Q: The target is a type II toxin-antitoxin system RelE/ParE family toxin from Inquilinus.

Target sequence: MPPAQQNLAEIVGYIATDNSVAVAYEVHGEITGQVDHLRDNPYLGRLGRIRGTRELVINRTPYIAAYRIVGDVVQVIRVQHGAQRWPRRF

Starting nanobody sequence: QVQLVESGGGSVQAGGSLRLSCVASGDLSSFAVYGWFRQAPGKEREGVAALFSGIGIAYYADSVKGRFTVSLDNAKNTVYLQMNSLKPEDTALYYCAAADYAGGSISSVSSYDYWGQGTQVTVSA

Structure prediction before any mutation:
């Protein structure tokens, strides 16, 4: 499983345990739907804290998607809670 | 009208593998989640694994993570639990469960509307 997909599964599982399956579905939809917009708008996110990356704030959630643009492809690197400490490198 | 029927239980030595099946039948609707639970003698029924059927994401209890895999075959209305690297501590009656509405916690027995009768898994040292 790619790292970003593993991040998403962990987030969804945590929310489903701590809150409910319904809220987990909702957050999953927000993350995936908003990240999907990067396909047609790769520069939508801001310049990231880590060199060579960009960050998309996921509205209505506390999560941020870190990604990079390689040629015509958007690579989602990580989805992480905005309050967590960010590494110096990916 | 919904029925869940588990199969695939049995006896195996530690380190072995088993695959459980749960066939759903009756007037089926789209379930939000399928769950696998287990109950060892003298213990409470506990959540083991679950599948968000609408998005294909699996959830696992820490005690089985990396060893168990849940999957769904929509064509057969069958949920599987692949159990590898089995330990004596995995000995229990295993139940399949499903929920239409997903308002509760994924690991809570009360969140699930439909239950099977269980299949026994016995792991010897």
């Amino acid at each position: 499983m790619p790292p970003a997909q593993q991040n998403l599964a962990e987030i969804v599982g945590y929310i489903a345990t701590d809150n409910s399956v319904a809220v987990a579905y909702e957050v999953h939809g927000e993350i995936t739907g908003q990240v999907d917009h990067l396909r047609d708008n790769p520069y939508l996110g801001r310049l990231g804290r880590i060199r060579g990356t960009r960050e998309l704030v996921i509205n209505r959630t506390p999560y941020i998607a870190a990604y990079r643009i390689v040629g015509d492809v958007v690579q989602v690197i990580r989805v992480q809670h905005g309050a967590q400490r960010w590494p110096r490198r990916f | 009208q919904v029925q869940l029927v588990e199969s695939g239980g049995g006896s195996v030595q530690a380190g072995g593998s088993l695959r459980l099946s749960c066939v759903a039948s009756g007037d089926l609707s789209s379930f939000a989640v399928y769950g696998w639970f287990r109950q060892a003698p003298g213990k409470e029924r506990e959540g083991v694994a679950a599948l968000f059927s609408g998005i294909g994401i699996a959830y696992y209890a820490d005690s089985v993570k990396g060893r168990f895999t849940v999957s769904l075959d929509n064509a057969k209305n069958t949920v599987y639990l692949q159990m590898n690297s089995l330990k004596p501590e995995d000995t229990a009656l295993y139940y399949c469960a499903a929920a239409d509405y997903a308002g509760g916690s994924i690991s809570s027995v009360s969140s699930y509307d439909y239950w099977g009768q269980g299949t026994q898994v016995t792991v010897s040292a």

A: All structures and binding effects discussed here come from prediction, not measurement.

Q: With each chain numbered sequentially, do isoleucine in place of the binder's Val33 and lysine in place of its Ser107 weaken or strengthen binding?

A: They strengthen predicted binding, and this mutant becomes the working design. Ile33 in CDR1 offers target Val21 a larger hydrophobic partner than valine does. Lys107 in CDR3 rests against target Thr17, which serine only grazes. Binder Ile106 also reaches Thr17, though binder Ala102 loses its backbone hydrogen bond with Val21. Either replacement could supply the gain.

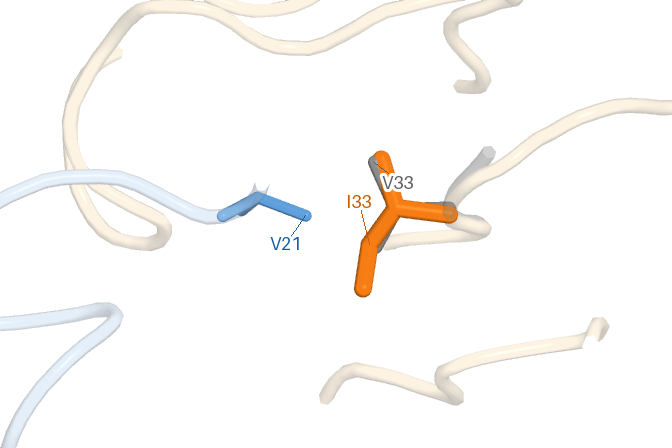
Isoleucine in place of Val33 beside target Val21, with the old side chain gray, the new one orange and the target blue. Dashes in these pictures mark polar contacts in a single prediction; the text counts only contacts that most of the models share.

Q: Would the binder bind better or worse with tyrosine in place of Phe52, arginine in place of Tyr59, serine in place of Gly104 and valine in place of Ile106?

A: Far worse, by prediction, with no reliable bound structure. In the working design, Phe52 of CDR2 nestles among target Val12, Ala16, Val21, Ala24 and Tyr25. An added hydroxyl may suit that greasy patch poorly, but the four replacements cannot be separated.

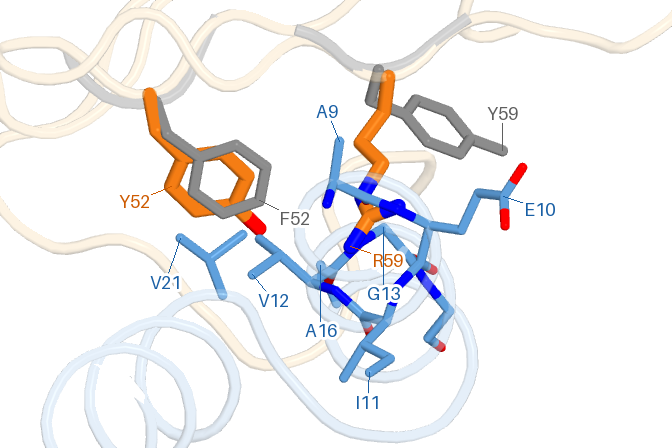
Tyrosine in place of Phe52 and arginine in place of Tyr59, overlaid on the working design's pose, with target Ala9 through Tyr14, Ala16 and Val21.

Q: Is the interface damaged by tyrosine in place of Phe52, tyrosine in place of Ala102, leucine in place of Gly103 and glycine in place of Ser105?

A: Yes, predicted binding suffers greatly, and the binder's placement is uncertain. Glycine lacks the hydroxyl that Ser105 bonds to target Thr17's backbone, and tyrosine might crowd the spot where Ala102 meets target Val21. Tyr52 is again a suspect.

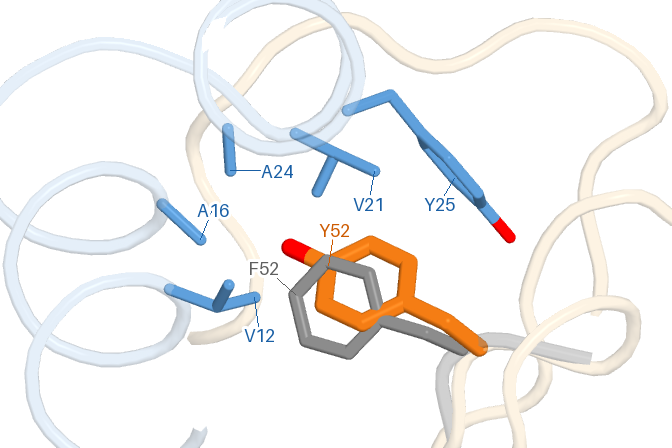
Tyrosine in place of Phe52, overlaid on the working design's pose, with target Val12, Ala16, Val21, Ala24 and Tyr25.

Q: Is binding lost with valine in place of Ile57 and leucine in place of Ile106?

A: Yes, computed binding declines sharply. The shorter Val57 keeps target Ala9 but loses Val12, while Leu106 keeps target Ala16 and Val21 but loses Thr17. Binder Gly54's backbone hydrogen bond to target Tyr25 also disappears. Shape seems to matter along this helix, beyond hydrophobicity alone.

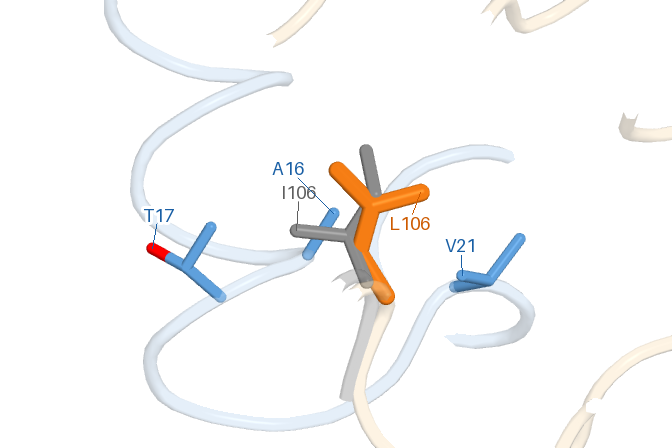
Leucine in place of Ile106, with target Ala16, Thr17 and Val21.

Q: Is the interaction likely to be reinforced by phenylalanine in place of both Gly54 and Ile55?

A: No, it is predicted to be badly undermined. Phe54 keeps the backbone hydrogen bond to target Tyr25 and now leans on that residue, while Phe55 adds target Val12 to Tyr25 and His28. These richer contacts don't explain the loss.

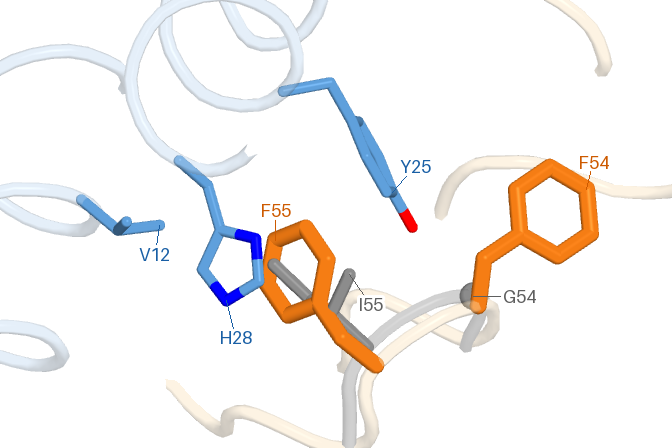
Phenylalanine in place of both Gly54 and Ile55, with target Val12, Tyr25 and His28.

Q: Do serine in place of Gly54 and serine in place of Lys107 weaken or strengthen binding?

A: Neither; predicted binding is about steady, so the working design stays. Ser54 adds a side-chain hydrogen bond to target Tyr25, while Ser107 gives up lysine's contact with target Thr17. The two effects may cancel.

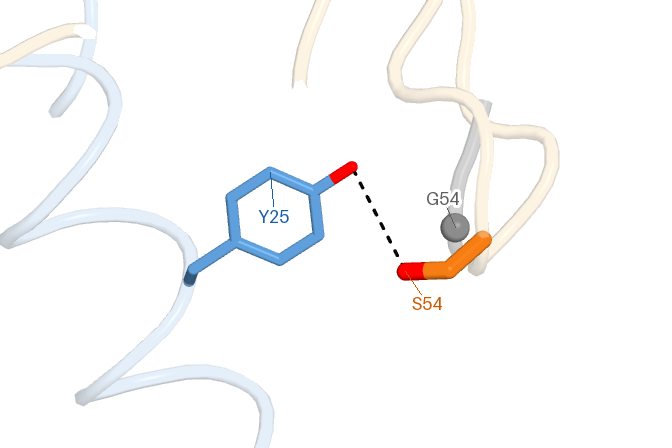
Serine in place of Gly54, with target Tyr25.

Q: Would a mutant with serine in place of Ala102 and proline in place of Ile106 bind better or worse?

A: Much worse, the prediction suggests, and no dependable arrangement emerges. Both original residues bond backbone to backbone, Ala102 with target Ala22 and Ile106 with target Ala16. Proline has no amide hydrogen and restricts the chain, so it may disrupt this pairing, though serine could contribute.

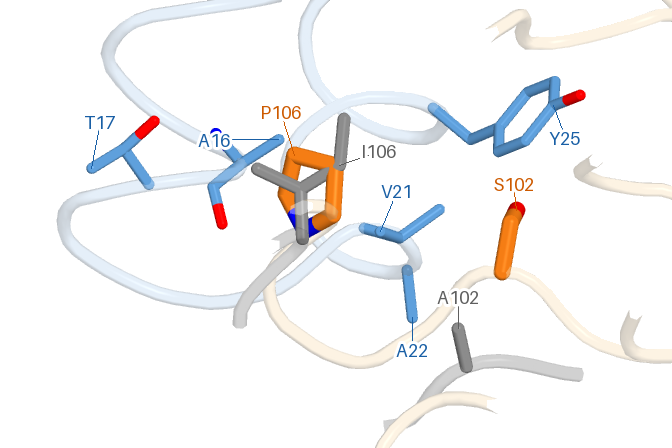
Serine in place of Ala102 and proline in place of Ile106, overlaid on the working design's pose, with target Ala16, Thr17, Val21, Ala22 and Tyr25.

Q: Can you tell me whether proline in place of Gly54 and arginine in place of Tyr59 damage the interface?

A: Yes, binding is expected to suffer heavily. Pro54 touches target Tyr25, but the backbone hydrogen bonds to it from binder positions 53 and 54 vanish. Arg59 abandons tyrosine's seat on target Gly13 and only brushes Thr17. Binder Phe52 also loses target Ala24.

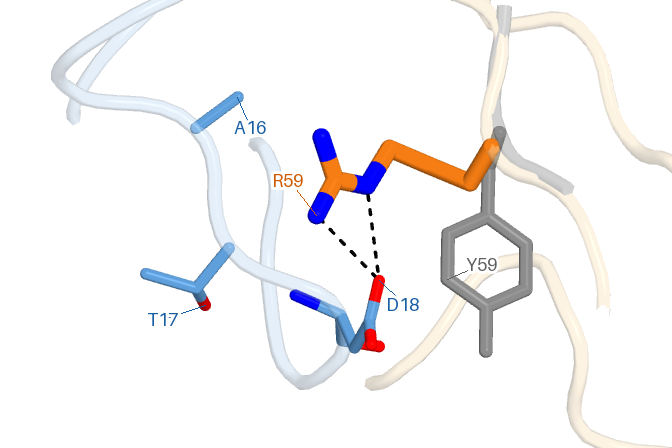
Arginine in place of Tyr59, with the old binder overlaid on the new pose beside target Ala16, Thr17 and Asp18.

Q: Is binding lost with tyrosine in place of Gly103 and arginine in place of Ser105?

A: No, predicted binding is roughly preserved, but neither replacement is kept. Tyr103, like glycine, only skims target Ser20 and Ala22, which suggests spare room. Arg105 lies against target Thr17 and shifts serine's hydrogen bond from that residue's backbone to Asp18's. Binder Tyr101 loses target Ala22.

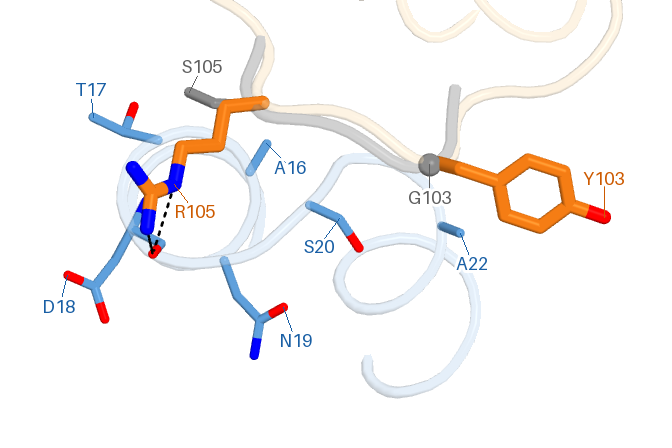
Tyrosine in place of Gly103 and arginine in place of Ser105, with target Ala16 through Ser20 and Ala22.

Q: Is the interaction reinforced by arginine in place of Ile55, tyrosine in place of Ile57, aspartate in place of Gly104 and proline in place of Lys107?

A: No, it is severely undermined in the prediction, which yields no trustworthy complex. The working design's two isoleucines cover target Ala9, Val12, Tyr25 and His28, and its Gly104 bonds to target Val21's backbone. Charge or bulk may fit poorly there, but no single cause is isolated.

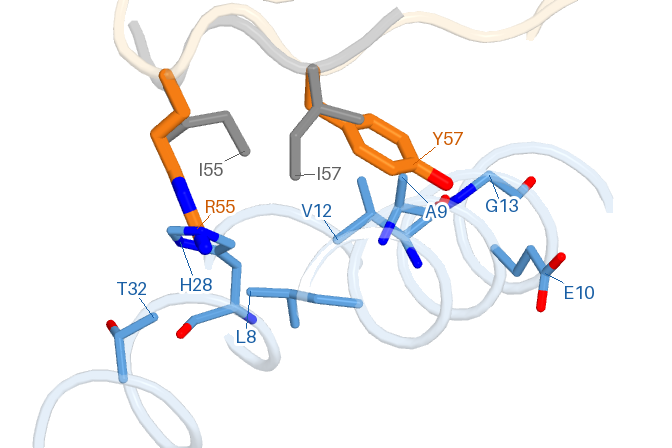
Arginine in place of Ile55 and tyrosine in place of Ile57, overlaid on the working design's pose, with target residues including Ala9, Val12 and His28.

Q: Does binding weaken or strengthen with tyrosine in place of Phe52, threonine in place of Ile55, proline in place of Ala102 and threonine in place of Ser105?

A: Predicted binding weakens greatly, and the new contacts are too uncertain to read. Threonine would offer target Tyr25 and His28 less nonpolar surface than Ile55 does. Tyr52 recurs in another poor mutant, which is suggestive, although it never appears alone.

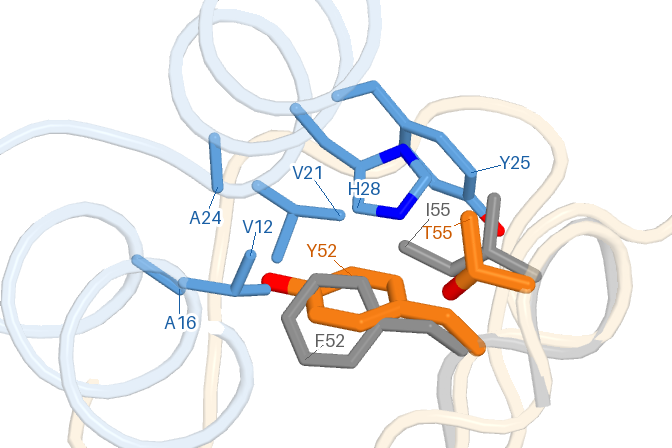
Tyrosine in place of Phe52 and threonine in place of Ile55, overlaid on the working design's pose, with target Val12, Ala16, Val21, Ala24, Tyr25 and His28.

Q: Would the binder do better or worse with glutamate in place of Gly54 and tryptophan in place of Tyr59?

A: Better, by prediction, and both join the working design. Glu54 retains the backbone hydrogen bond to target Tyr25 and adds packing against it. Trp59 still covers target Gly13, where the lack of a side chain leaves room for a flat ring, and gains a hydrogen bond to target Thr17. Both plausibly help.

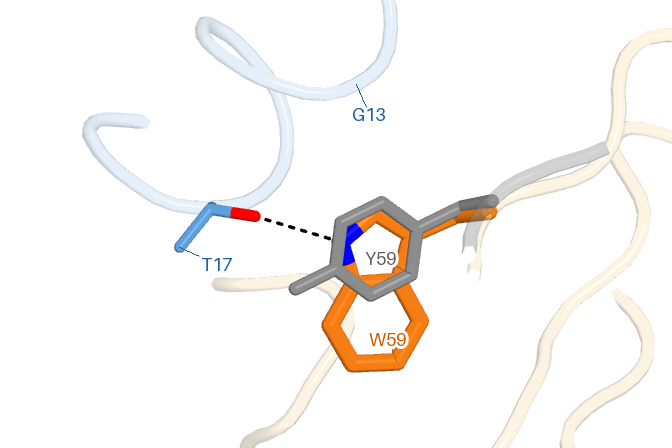
Tryptophan in place of Tyr59, with target Gly13 and Thr17.

Q: Do proline in place of Ser53, glycine in place of Ala102, valine in place of Ile106 and aspartate in place of Ser108 damage the interface?

A: No, modelled binding benefits, and all four are carried forward. Gly102 trades packing on target Val21 for a backbone hydrogen bond with it, keeping the bond to Ala22. Val106 preserves the contacts with target Ala16 and Val21, while position 108 still makes no lasting contact. Binder positions 53 and 54 lose their backbone bonds to target Tyr25, and binder Phe52 loses target Ala24. A closer CDR3 fit may outweigh those losses.

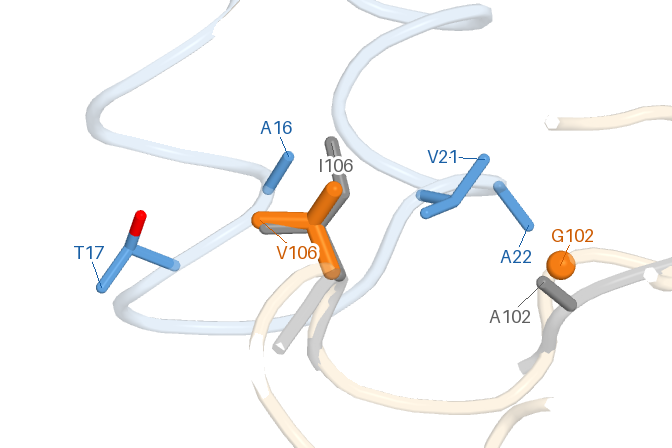
Glycine in place of Ala102 and valine in place of Ile106, with target Ala16, Thr17, Val21 and Ala22.

Q: Is binding lost with leucine in place of Phe52, proline in place of Glu54 and methionine in place of both Ile55 and Val106?

A: Yes, predicted binding falls steeply. Leu52 no longer reaches target Val12 or Ala16, Met106 loses target Val21, and binder Trp59 loses target Gly13 and Thr17. Positions 54 and 55 keep their partners, so the trouble probably lies in the thinner hydrophobic center.

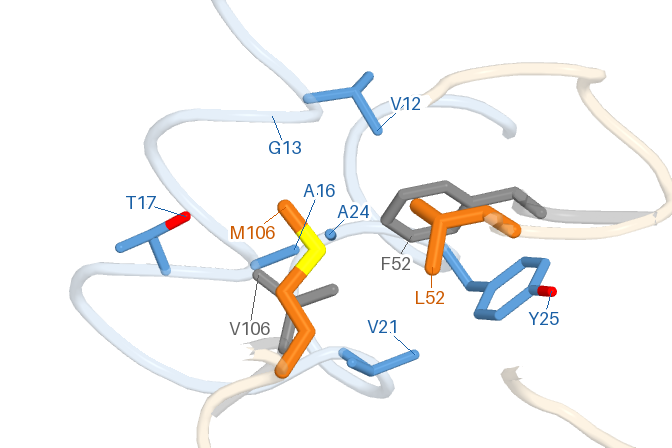
Leucine in place of Phe52 and methionine in place of Val106, with target residues including Val12, Ala16, Val21 and Tyr25.

Q: Is the interaction reinforced by glutamine in place of Ile33, glutamate in place of Tyr101, arginine in place of Gly102 and tyrosine in place of Lys107?

A: No, it is expected to be much weaker. Glu101 loses tyrosine's contact with target Ala22. Arg102 lies across target Val21, Ala22 and Tyr25 but forfeits the backbone bond with Val21, from which binder Val106 also parts. Gln33 still meets that valine, perhaps a poor match for a polar group. Tyr107 stays on target Thr17, while binder Trp59's hydrogen bond there gives way to packing.

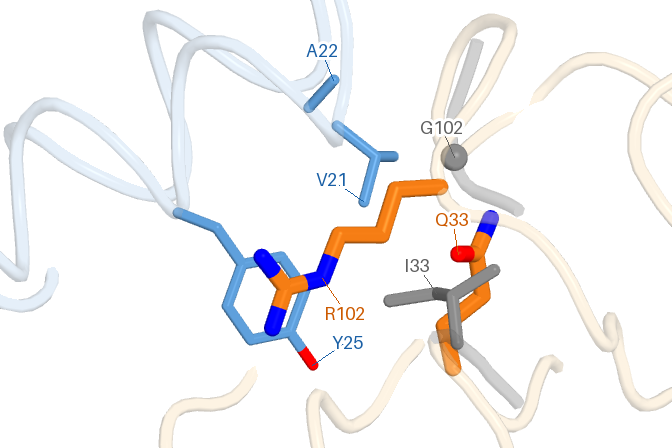
Glutamine in place of Ile33 and arginine in place of Gly102, with target Val21, Ala22 and Tyr25.

Q: Do lysine in place of Pro53 and leucine in place of Lys107 weaken or strengthen binding?

A: They weaken computed binding. Binder positions 53 and 54 regain their backbone bonds to target Tyr25, Phe52 recovers target Ala24, and Leu107 stays against target Thr17. Binder Trp59 swaps its hydrogen bond to Thr17 for packing, a possible cost, but the contacts give no clear explanation.

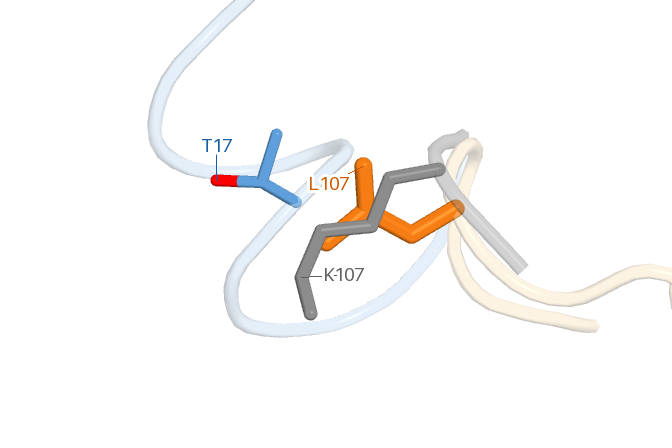
Leucine in place of Lys107, with target Thr17.

Q: Would binding be better or worse with valine in place of Ile33, tyrosine in place of Trp59, alanine in place of Gly102 and glutamate in place of Ser110?

A: Far worse, as predicted. Tyr59 touches target Gly13 and Thr17 without tryptophan's hydrogen bond. Otherwise little is lost: Val33 and Ala102 contact target Val21, Ala102 keeps the backbone bonds, binder Val106 gains target Thr17, and position 110 remains unengaged. The contacts hardly account for so large a drop.

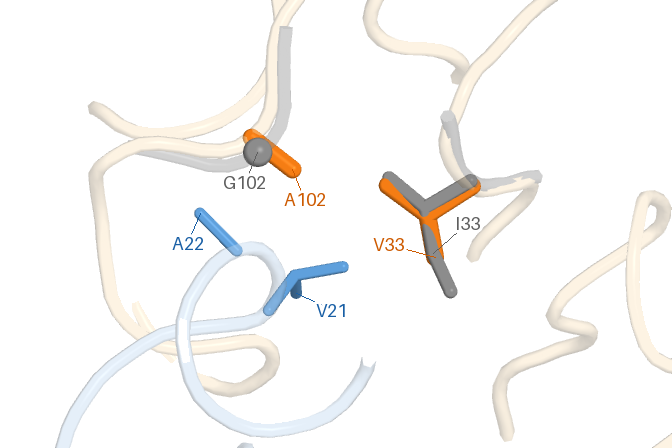
Valine in place of Ile33 and alanine in place of Gly102, with target Val21 and Ala22.

Q: Which design is best overall?

A: The working design carrying Ile33, Pro53, Glu54, Trp59, Gly102, Val106, Lys107 and Asp108. It is predicted to bind far better than the starting nanobody, with a confidently modelled interface.

Final sequence: QVQLVESGGGSVQAGGSLRLSCVASGDLSSFAIYGWFRQAPGKEREGVAALFPEIGIAWYADSVKGRFTVSLDNAKNTVYLQMNSLKPEDTALYYCAAADYGGGSVKDVSSYDYWGQGTQVTVSA

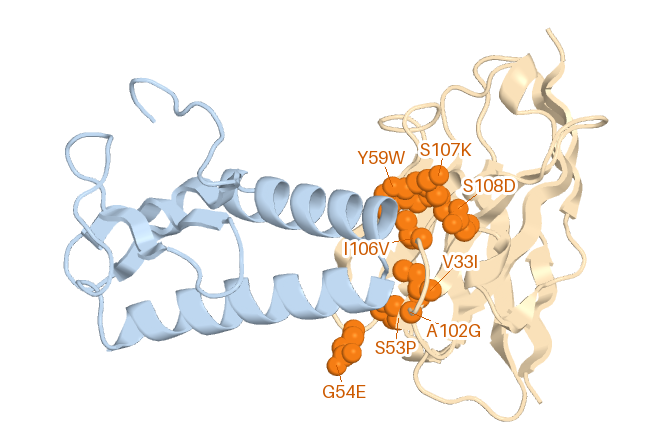
The whole final complex, with the target pale blue, the binder pale orange and side chains that differ from the start as orange spheres.

Q: What does this target want from a binder?

A: The predictions favor close hydrophobic cover of the target's helical residues Ala9, Val12, Ala16, Val21 and Tyr25. The binder supplies it with phenylalanine at 52, isoleucines at 33, 55 and 57, and a beta-branched valine or isoleucine at 106. They also favor a CDR3 whose backbone pairs with target Ala16, Val21 and Ala22, with glycines at binder positions 102 and 104. Around that center, binder Trp59 covers target Gly13 and bonds to Thr17, while binder Glu54, Tyr101 and Lys107 rest on target Tyr25, Ala22 and Thr17, respectively. Binder positions 103 and 105 appear to tolerate larger side chains.

The predictions disfavor mutants with tyrosine or leucine at 52, proline at 54, polar residues at 55, arginine at 59, bulk at 102, or leucine, methionine or proline at 106. Because every replacement comes with others, these preferences are inferences from combinations.